A tyrosine on a strand of the target, the beta subunit of biotin-independent malonate decarboxylase, sits amid a patch of nonpolar side chains. A 63-residue minibinder covers this patch with its second helix and pairs its first strand with a target strand nearby.

Target sequence: MSSHSFYEADARERIHGLLDKGSFAEFVGPARRIISPHLAQLDQPGAFDDGIVVGAGRLKGRDVLIAAQQGQFMGGGVGEVHGAKLTGLLERAVAVRPDAVLLLLDSGGVRLHEANAGLIAISEIMRAVLATRAAGIPVYALIGSGNGAFGGMGIVARCCTAVVMSEEGRLS

Starting binder: MKEFIKKNPVLDFGLDLILKLAKRYPEPVKMTHPDPATIYLAPDGIVYVTTKKGVSTIDVSDD

Predicted complex (target, then binder):
């Protein structure tokens, strides 16, 4: 009996279920204050997080930086603000040197309305992942369930130090 | 085998990550590391560590 499959959890539920209780501190930065103008024009509720939650916390007492994509928001599509938050987290990791960076992926690829910006974002995320690893900081990609057709995010996952994925739980 | 994992920071953190996922979620999980080992937490609660030398187990149910 499970009421909270990783497959069905939203981004903040995944973070709180994974990190040590009470340890998560969400980053509030300039990127969070900028909502994509495309979303406003589509009469969709603007999310301050642009479909991705980033912050710091602990996992069994170890310091981590964590990002969690919200697959329910525009299919987890990567746009300009979304990608900048992920790249910014990884750049912060090089500066503060956590024990690990956790990327909780849940994305169908680049956002249709921001296709060029999304492709550039994928390229920048890949560079940031490799730079973080080169600094000696492991990057873990967590892929919740199924094959989540990630497009460029699948390539990002392959750039990570290790990939953690469910094998059988996706057949709910 | 626990000593092997503790001496490899990627595997040591990865095991903790897998165990935190297993405590919260019912799905079995598997971590692939590029080179040294695959760690798989099976539905029976036993951790299987696969290296080039073979498969070993770790019983983590004694917490």
């Amino acid at each position: 009996m499970s009421s909270h499959s990783f497959y069905e959890a939203d981004a903040r539920e995944r973070i709180h279920g994974l990190l040590d209780k009470g340890s998560f501190a969400e980053f509030v930065g300039p990127a969070r204050r900028i909502i994509s103008p495309h979303l406003a024009q589509l009469d969709q509720p603007g999310a301050f997080d642009d479909g991705i939650v980033v912050g710091a916390g602990r996992l069994k007492g170890r310091d981590v930086l964590i990002a969690a994509q919200q697959g329910q928001f525009m299919g987890g599509g990567v746009g300009e603000v979304h990608g900048a938050k992920l790249t910014g987290l990884l750049e912060r990791a090089v500066a503060v040197r956590p024990d690990a960076v956790l990327l909780l992926l849940d994305s169908g690829g680049v956002r249709l309305h921001e296709a060029n910006a999304g492709l550039i974002a994928i390229s920048e995320i890949m560079r940031a992942v490799l730079a973080t690893r080169a600094a000696g900081i492991p990057v873990y990609a967590l892929i919740g369930s199924g094959n989540g057709a990630f497009g460029g995010m699948g390539i990002v996952a392959r750039c990570c130090t290790a990939v953690v994925m469910s094998e059988e739980g996706r057949l709910s | 085998m626990k000593e092997f994992i503790k001496k490899n920071p990627v595997l040591d953190f990865g095991l903790d990550l897998i165990l935190k996922l297993a405590k919260r979620y019912p799905e079995p999980v598997k971590m692939t590391h590029p080179d040294p080992a695959t760690i798989y937490l099976a539905p029976d609660g036993i951790v299987y560590v696969t290296t080039k030398k073979g498969v070993s187990t770790i019983d983590v149910s004694d917490d």

All structures and binding effects here are computed rather than measured. Each round changes the working design, initially the starting binder, and only a predicted improvement is carried forward. Changed residues are always the binder's.

## Round 1: D12N+F13K

In helix 2, D12 forms a salt bridge with target R62, while F13 nestles among target L59, R62, V64, A100, L102 and that tyrosine, Y140. Does D12N+F13K weaken binding?

Prediction: Yes, and no reliable bound structure emerges. Burying lysine's charge in a largely nonpolar pocket is the likelier cause.

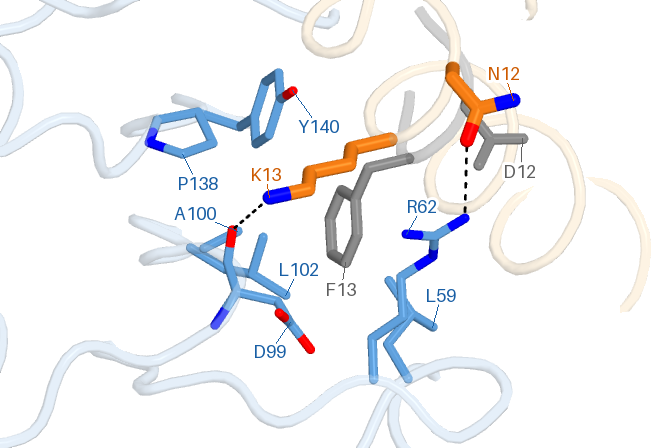
F13K and D12N near target L59, R62, L102 and Y140, with old side chains gray, new ones orange and target residues blue. The close-ups each come from a single predicted structure, whose polar contacts are dashed; the text goes by what most predictions agree on, which may be fewer bonds.

## Round 2: I18K+K20F

On the same helix, I18 has no lasting target contact. K20 touches target L18, L59 and K60, hydrogen-bonds to the L18 backbone and pairs with target D20. Is I18K+K20F a good idea or a bad one?

Prediction: A bad idea; binding drops and the binder's placement is uncertain. Phenylalanine can make neither of lysine's polar bonds, which may explain this.

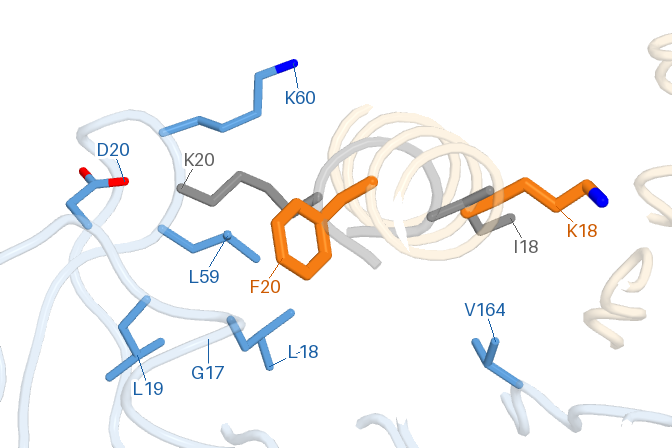
K20F and I18K, with target L18, D20, L59 and K60.

## Round 3: F13M+E27D

F13 fills the pocket beside target Y140, and loop residue E27 hydrogen-bonds to target S5. What should we expect from F13M+E27D?

Prediction: Little effect, so neither change is kept. M13 retains target L59, R62, A100 and Y140 but loses V64 and L102, while D27 leaves S5 and lies near the like-charged target E168. The pocket seems to accept another sizable nonpolar residue.

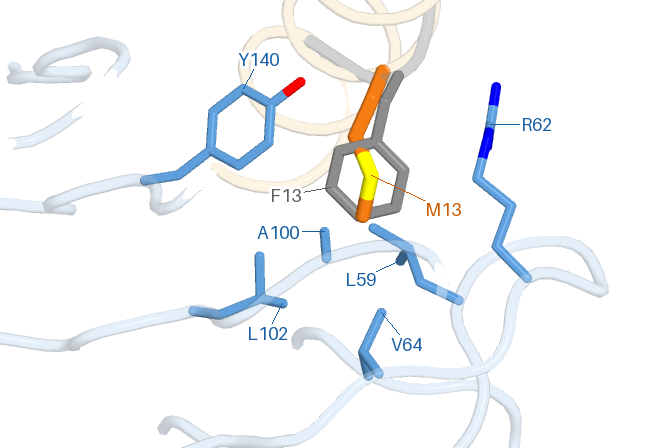
F13M among target L59, R62, V64, A100, L102 and Y140.

## Round 4: Y25K+M31V

Loop residue Y25 rests on target S5 and F6, and M31 in strand 1 meets target Y140, A162 and V164. Does Y25K+M31V make a weaker binder?

Prediction: Yes, a weaker one, with no dependable arrangement on the target. Losing the ring, shortening the strand side chain or both could cost nonpolar contact.

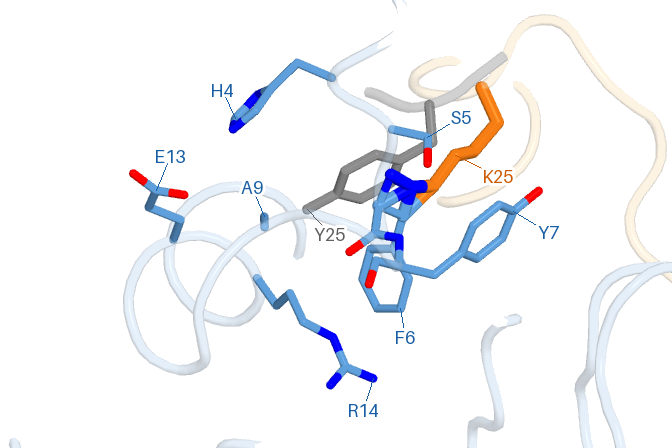
Y25K beside target S5, F6 and Y7.

## Round 5: K30R+Y40L

K30 in strand 1 pairs backbone to backbone with target M165, and Y40 in strand 2 grazes target E167. Is K30R+Y40L good or bad for binding?

Prediction: Neither; binding holds steady. R30 keeps the backbone bond, which needs no particular side chain, and L40 remains peripheral.

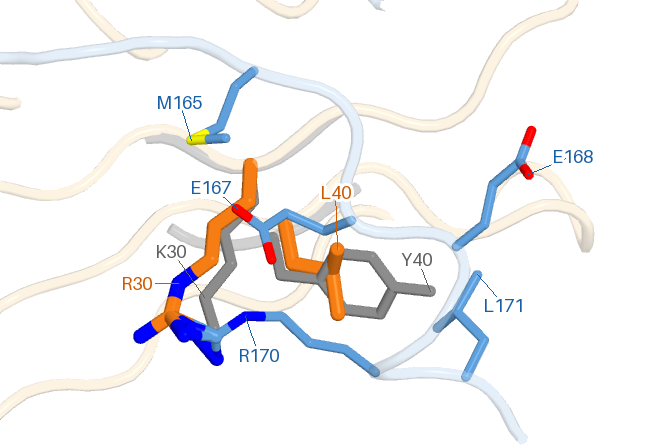
K30R and Y40L near target M165 and E167.

## Round 6: L17H+P28R

L17 in helix 2 lies against target L18, Y140 and L142, while loop residue P28 shares a backbone hydrogen bond with target E167. What is the expected effect of L17H+P28R?

Prediction: Diminished binding, without a trustworthy model of the complex. Polar histidine probably suits leucine's greasy surroundings poorly, though the arginine may contribute.

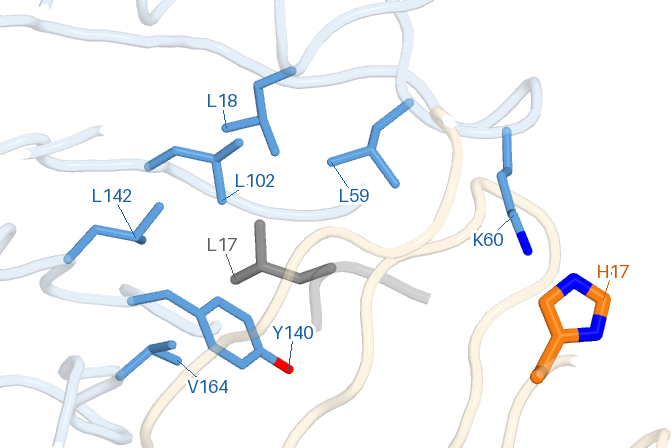
L17H, overlaid on the earlier design's pose, with target L18, Y140 and L142.

## Round 7: P9S+Y25R

P9 in helix 2 only brushes target Y140, whereas Y25 leans on target S5 and F6. Is binding weaker with P9S+Y25R?

Prediction: Weaker, yes, and the new contacts cannot be placed. Arginine may be a poor substitute for the ring, or losing proline may alter the helix.

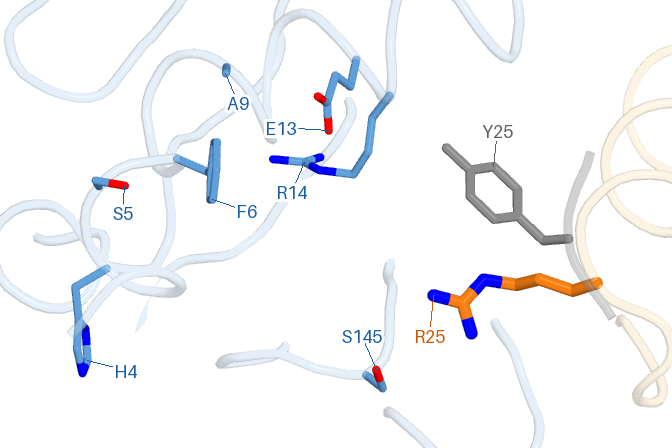
Y25R near target S5, F6 and R14.

## Round 8: K30R+P43N

K30 holds target M165 through its backbone, and P43 in strand 2 has no persistent target partner. Does K30R+P43N help or hurt?

Prediction: Neither, really. R30 again preserves the strand pairing, and N43 finds no regular partner, so the interface looks much the same.

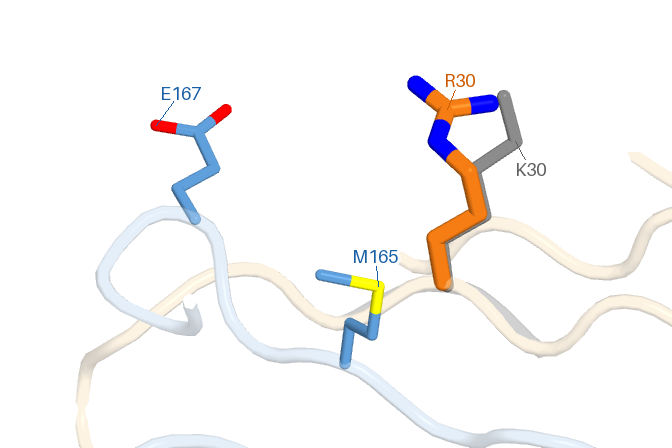
K30R beside target M165 and E167.

## Round 9: D16Q+Y25L

D16 in helix 2 forms salt bridges with target K60 and R62, and Y25 covers target S5 and F6. How should D16Q+Y25L affect binding?

Prediction: Binding declines, and the bound geometry is unclear. Neutral glutamine cannot form those bridges. Every replacement of Y25 so far also accompanies a decline, suggesting the ring matters, although none is tested alone.

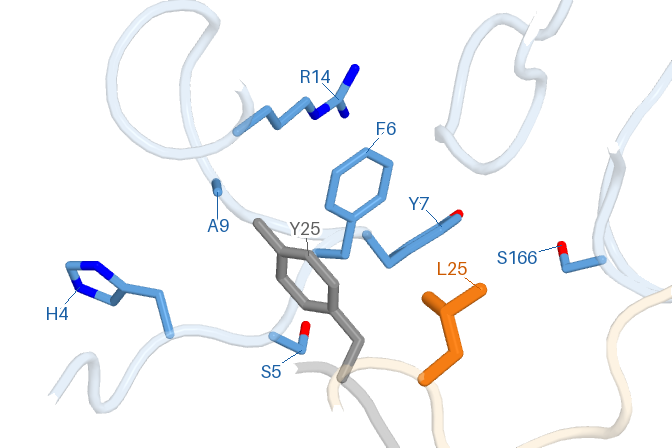
Y25L next to target S5, F6 and Y7.

## Round 10: V29W+H33F

In strand 1, V29 skims target V164, M165 and S166, and H33 scarcely reaches target T161 and A162. Is V29W+H33F a good move or a bad one?

Prediction: A good one; affinity rises, and this becomes the working design. W29 presses against target F6, G144, V164, M165 and S166, while F33 meets Y140 and A162. The larger nonpolar rings plausibly fill space left open before.

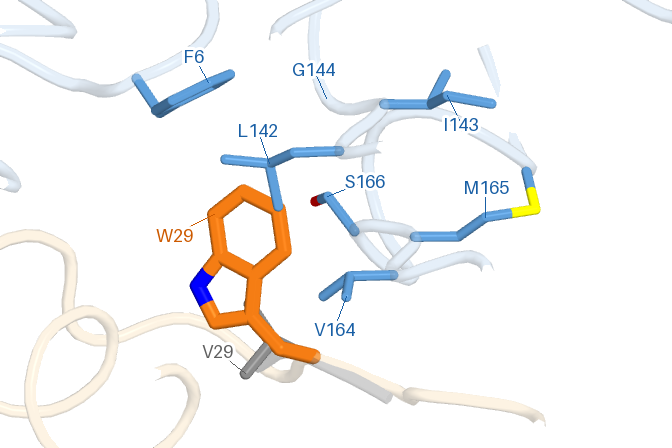
V29W among target F6, G144, V164, M165 and S166.

## Round 11: R24Y+Y40R

R24 in helix 2 touches target G17 and now hydrogen-bonds to the backbone of target H4. Y40 just reaches target E167. Does R24Y+Y40R cost affinity?

Prediction: Yes, affinity falls. Y24 still touches G17 and hydrogen-bonds to H4, while R40 has no stable contact. These small differences do not clearly explain the result.

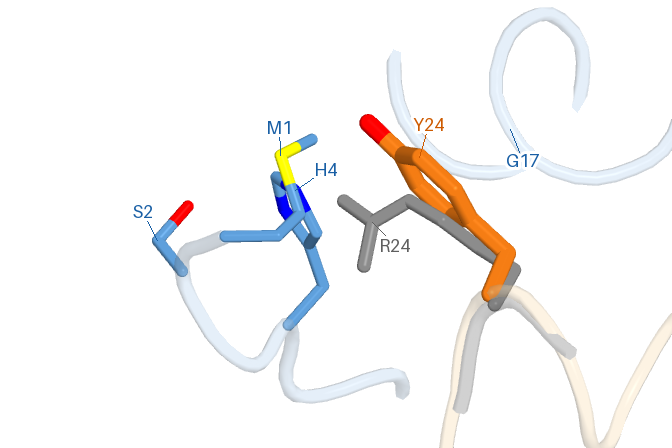
R24Y near target H4 and G17.

## Round 12: R24E+P34S

R24 contacts target H4 and G17, and loop residue P34 lightly touches target C160 and T161. What does R24E+P34S do to binding?

Prediction: No appreciable effect, so the working design stands. E24 loses the hydrogen bond, while S34 gains bonds to target R133 and the T161 backbone. Loss and gain may cancel.

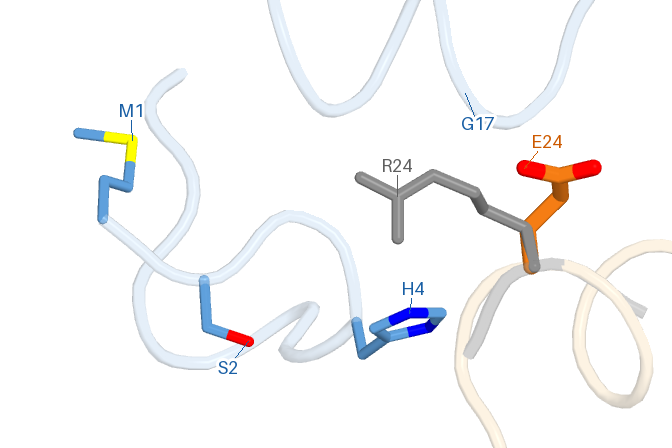
R24E with target M1, S2, H4 and G17.

## Round 13: D12S+P43K

D12 pairs its charge with target R62, while P43 makes no sustained contact. Is D12S+P43K a good idea or a bad one?

Prediction: A good idea; binding strengthens, and both changes join the working design. S12 hydrogen-bonds to R62, binder V10 gains target P138, and K43 stays unengaged. Why this should outperform a salt bridge is unclear from the contacts.

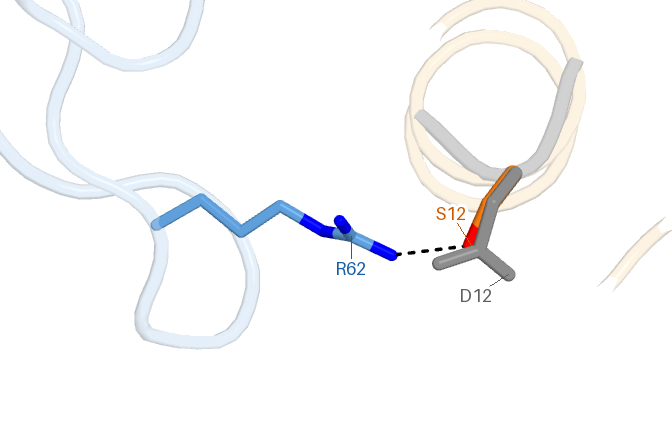
D12S beside target R62.

## Round 14: R24I+F33V

R24 now bonds to the backbone of target S3 and H4, and F33 sits against target Y140 and A162. Does R24I+F33V loosen binding?

Prediction: Yes, it does. I24 keeps only its contact with target G17, and V33 hardly reaches T161 and A162. Lost hydrogen bonds and reduced packing could both contribute.

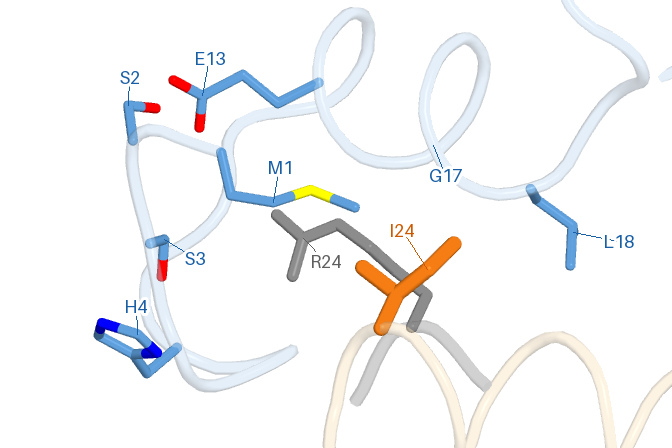
R24I near target S3, H4 and G17.

## Round 15: R24E+W29V

R24 engages target S3, H4 and G17, while W29 spans target F6, L142, G144 and V164 through S166. What effect should R24E+W29V have?

Prediction: Reduced binding. E24 touches only G17, and V29 makes just glancing contacts. Since R24E is tolerated in round 12, losing tryptophan is the likelier cause, though S34 may compensate in that round.

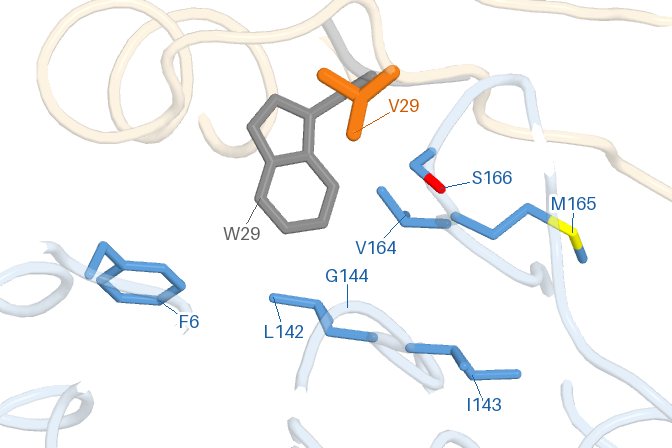
W29V among target F6, L142, G144 and V164.

## Round 16: L21D+F33H

L21 in helix 2 tucks against target L18 and L142, and F33 against target Y140 and A162. Is L21D+F33H helpful or harmful?

Prediction: Harmful; binding drops sharply. D21 all but loses both leucines, and H33 holds no consistent contact. Stripping water from a carboxylate beside nonpolar residues is costly, which probably compounds the loss of phenylalanine.

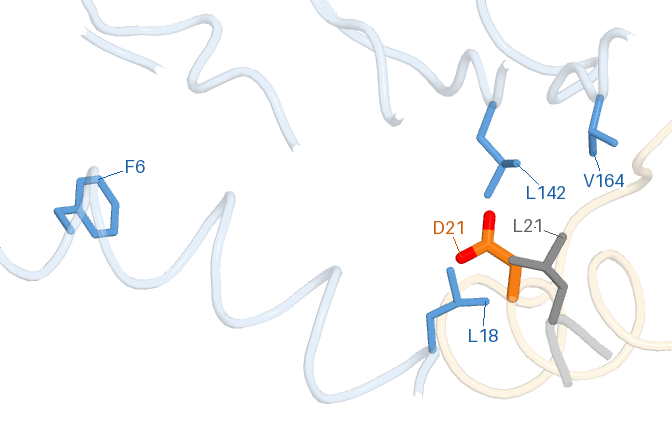
L21D beside target F6, L18, L142 and V164.

## Round 17: E27Q+P28V

In the loop before strand 1, E27 touches target S5 and F6 and hydrogen-bonds to the backbone of F6 and Y7. P28 rests on target E167. Does E27Q+P28V give a weaker binder?

Prediction: No, a far stronger one, which becomes the working design. Q27 makes only faint contacts, while V28 touches E167 and forms a backbone hydrogen bond with it. Valine favors extended backbones and has the amide hydrogen that proline lacks, so strand pairing may improve. Removing a negative charge near E167 could also help.

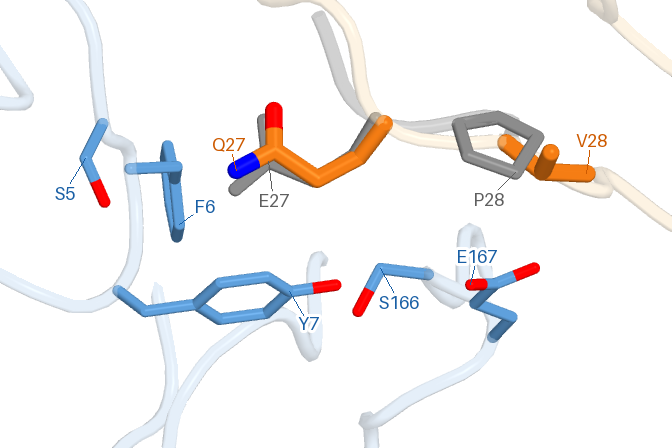
E27Q and P28V with target S5, F6, Y7, S166 and E167.

## What the target wants

The best design carries D12S+E27Q+P28V+V29W+H33F+P43K and is predicted to bind far better than the start.

Final binder: MKEFIKKNPVLSFGLDLILKLAKRYPQVWKMTFPDPATIYLAKDGIVYVTTKKGVSTIDVSDD

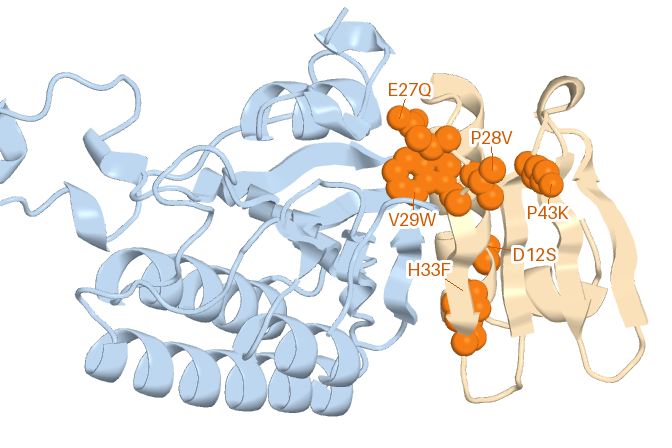
The final complex, with the target pale blue, the binder pale orange and side chains that differ from the start as orange spheres.

Because changes come in pairs, each position's role is an inference. On the binder's helix, the predictions favor a nonpolar face: phenylalanine or methionine at 13 and leucines at 17 and 21, covering the patch around target L18, Y140 and L142. Polar residues border it, with binder S12 and D16 meeting target R62, binder K20 meeting target D20, and binder R24 reaching the target backbone.

Along the binder's strand and adjoining loop, they favor backbone pairing from positions 28, 30 and 32 to target E167, M165 and V163, with glutamine and valine together at 27 and 28. They also favor rings: binder Y25 and W29 against target F6, and binder F33 over target A162. Positions 30, 40 and 43 appear to allow some variety.

The predictions argue against charged or polar side chains on the nonpolar helix face, against shrinking or removing the rings at 25, 29 and 33, and against giving up the salt bridges from binder D16 and K20.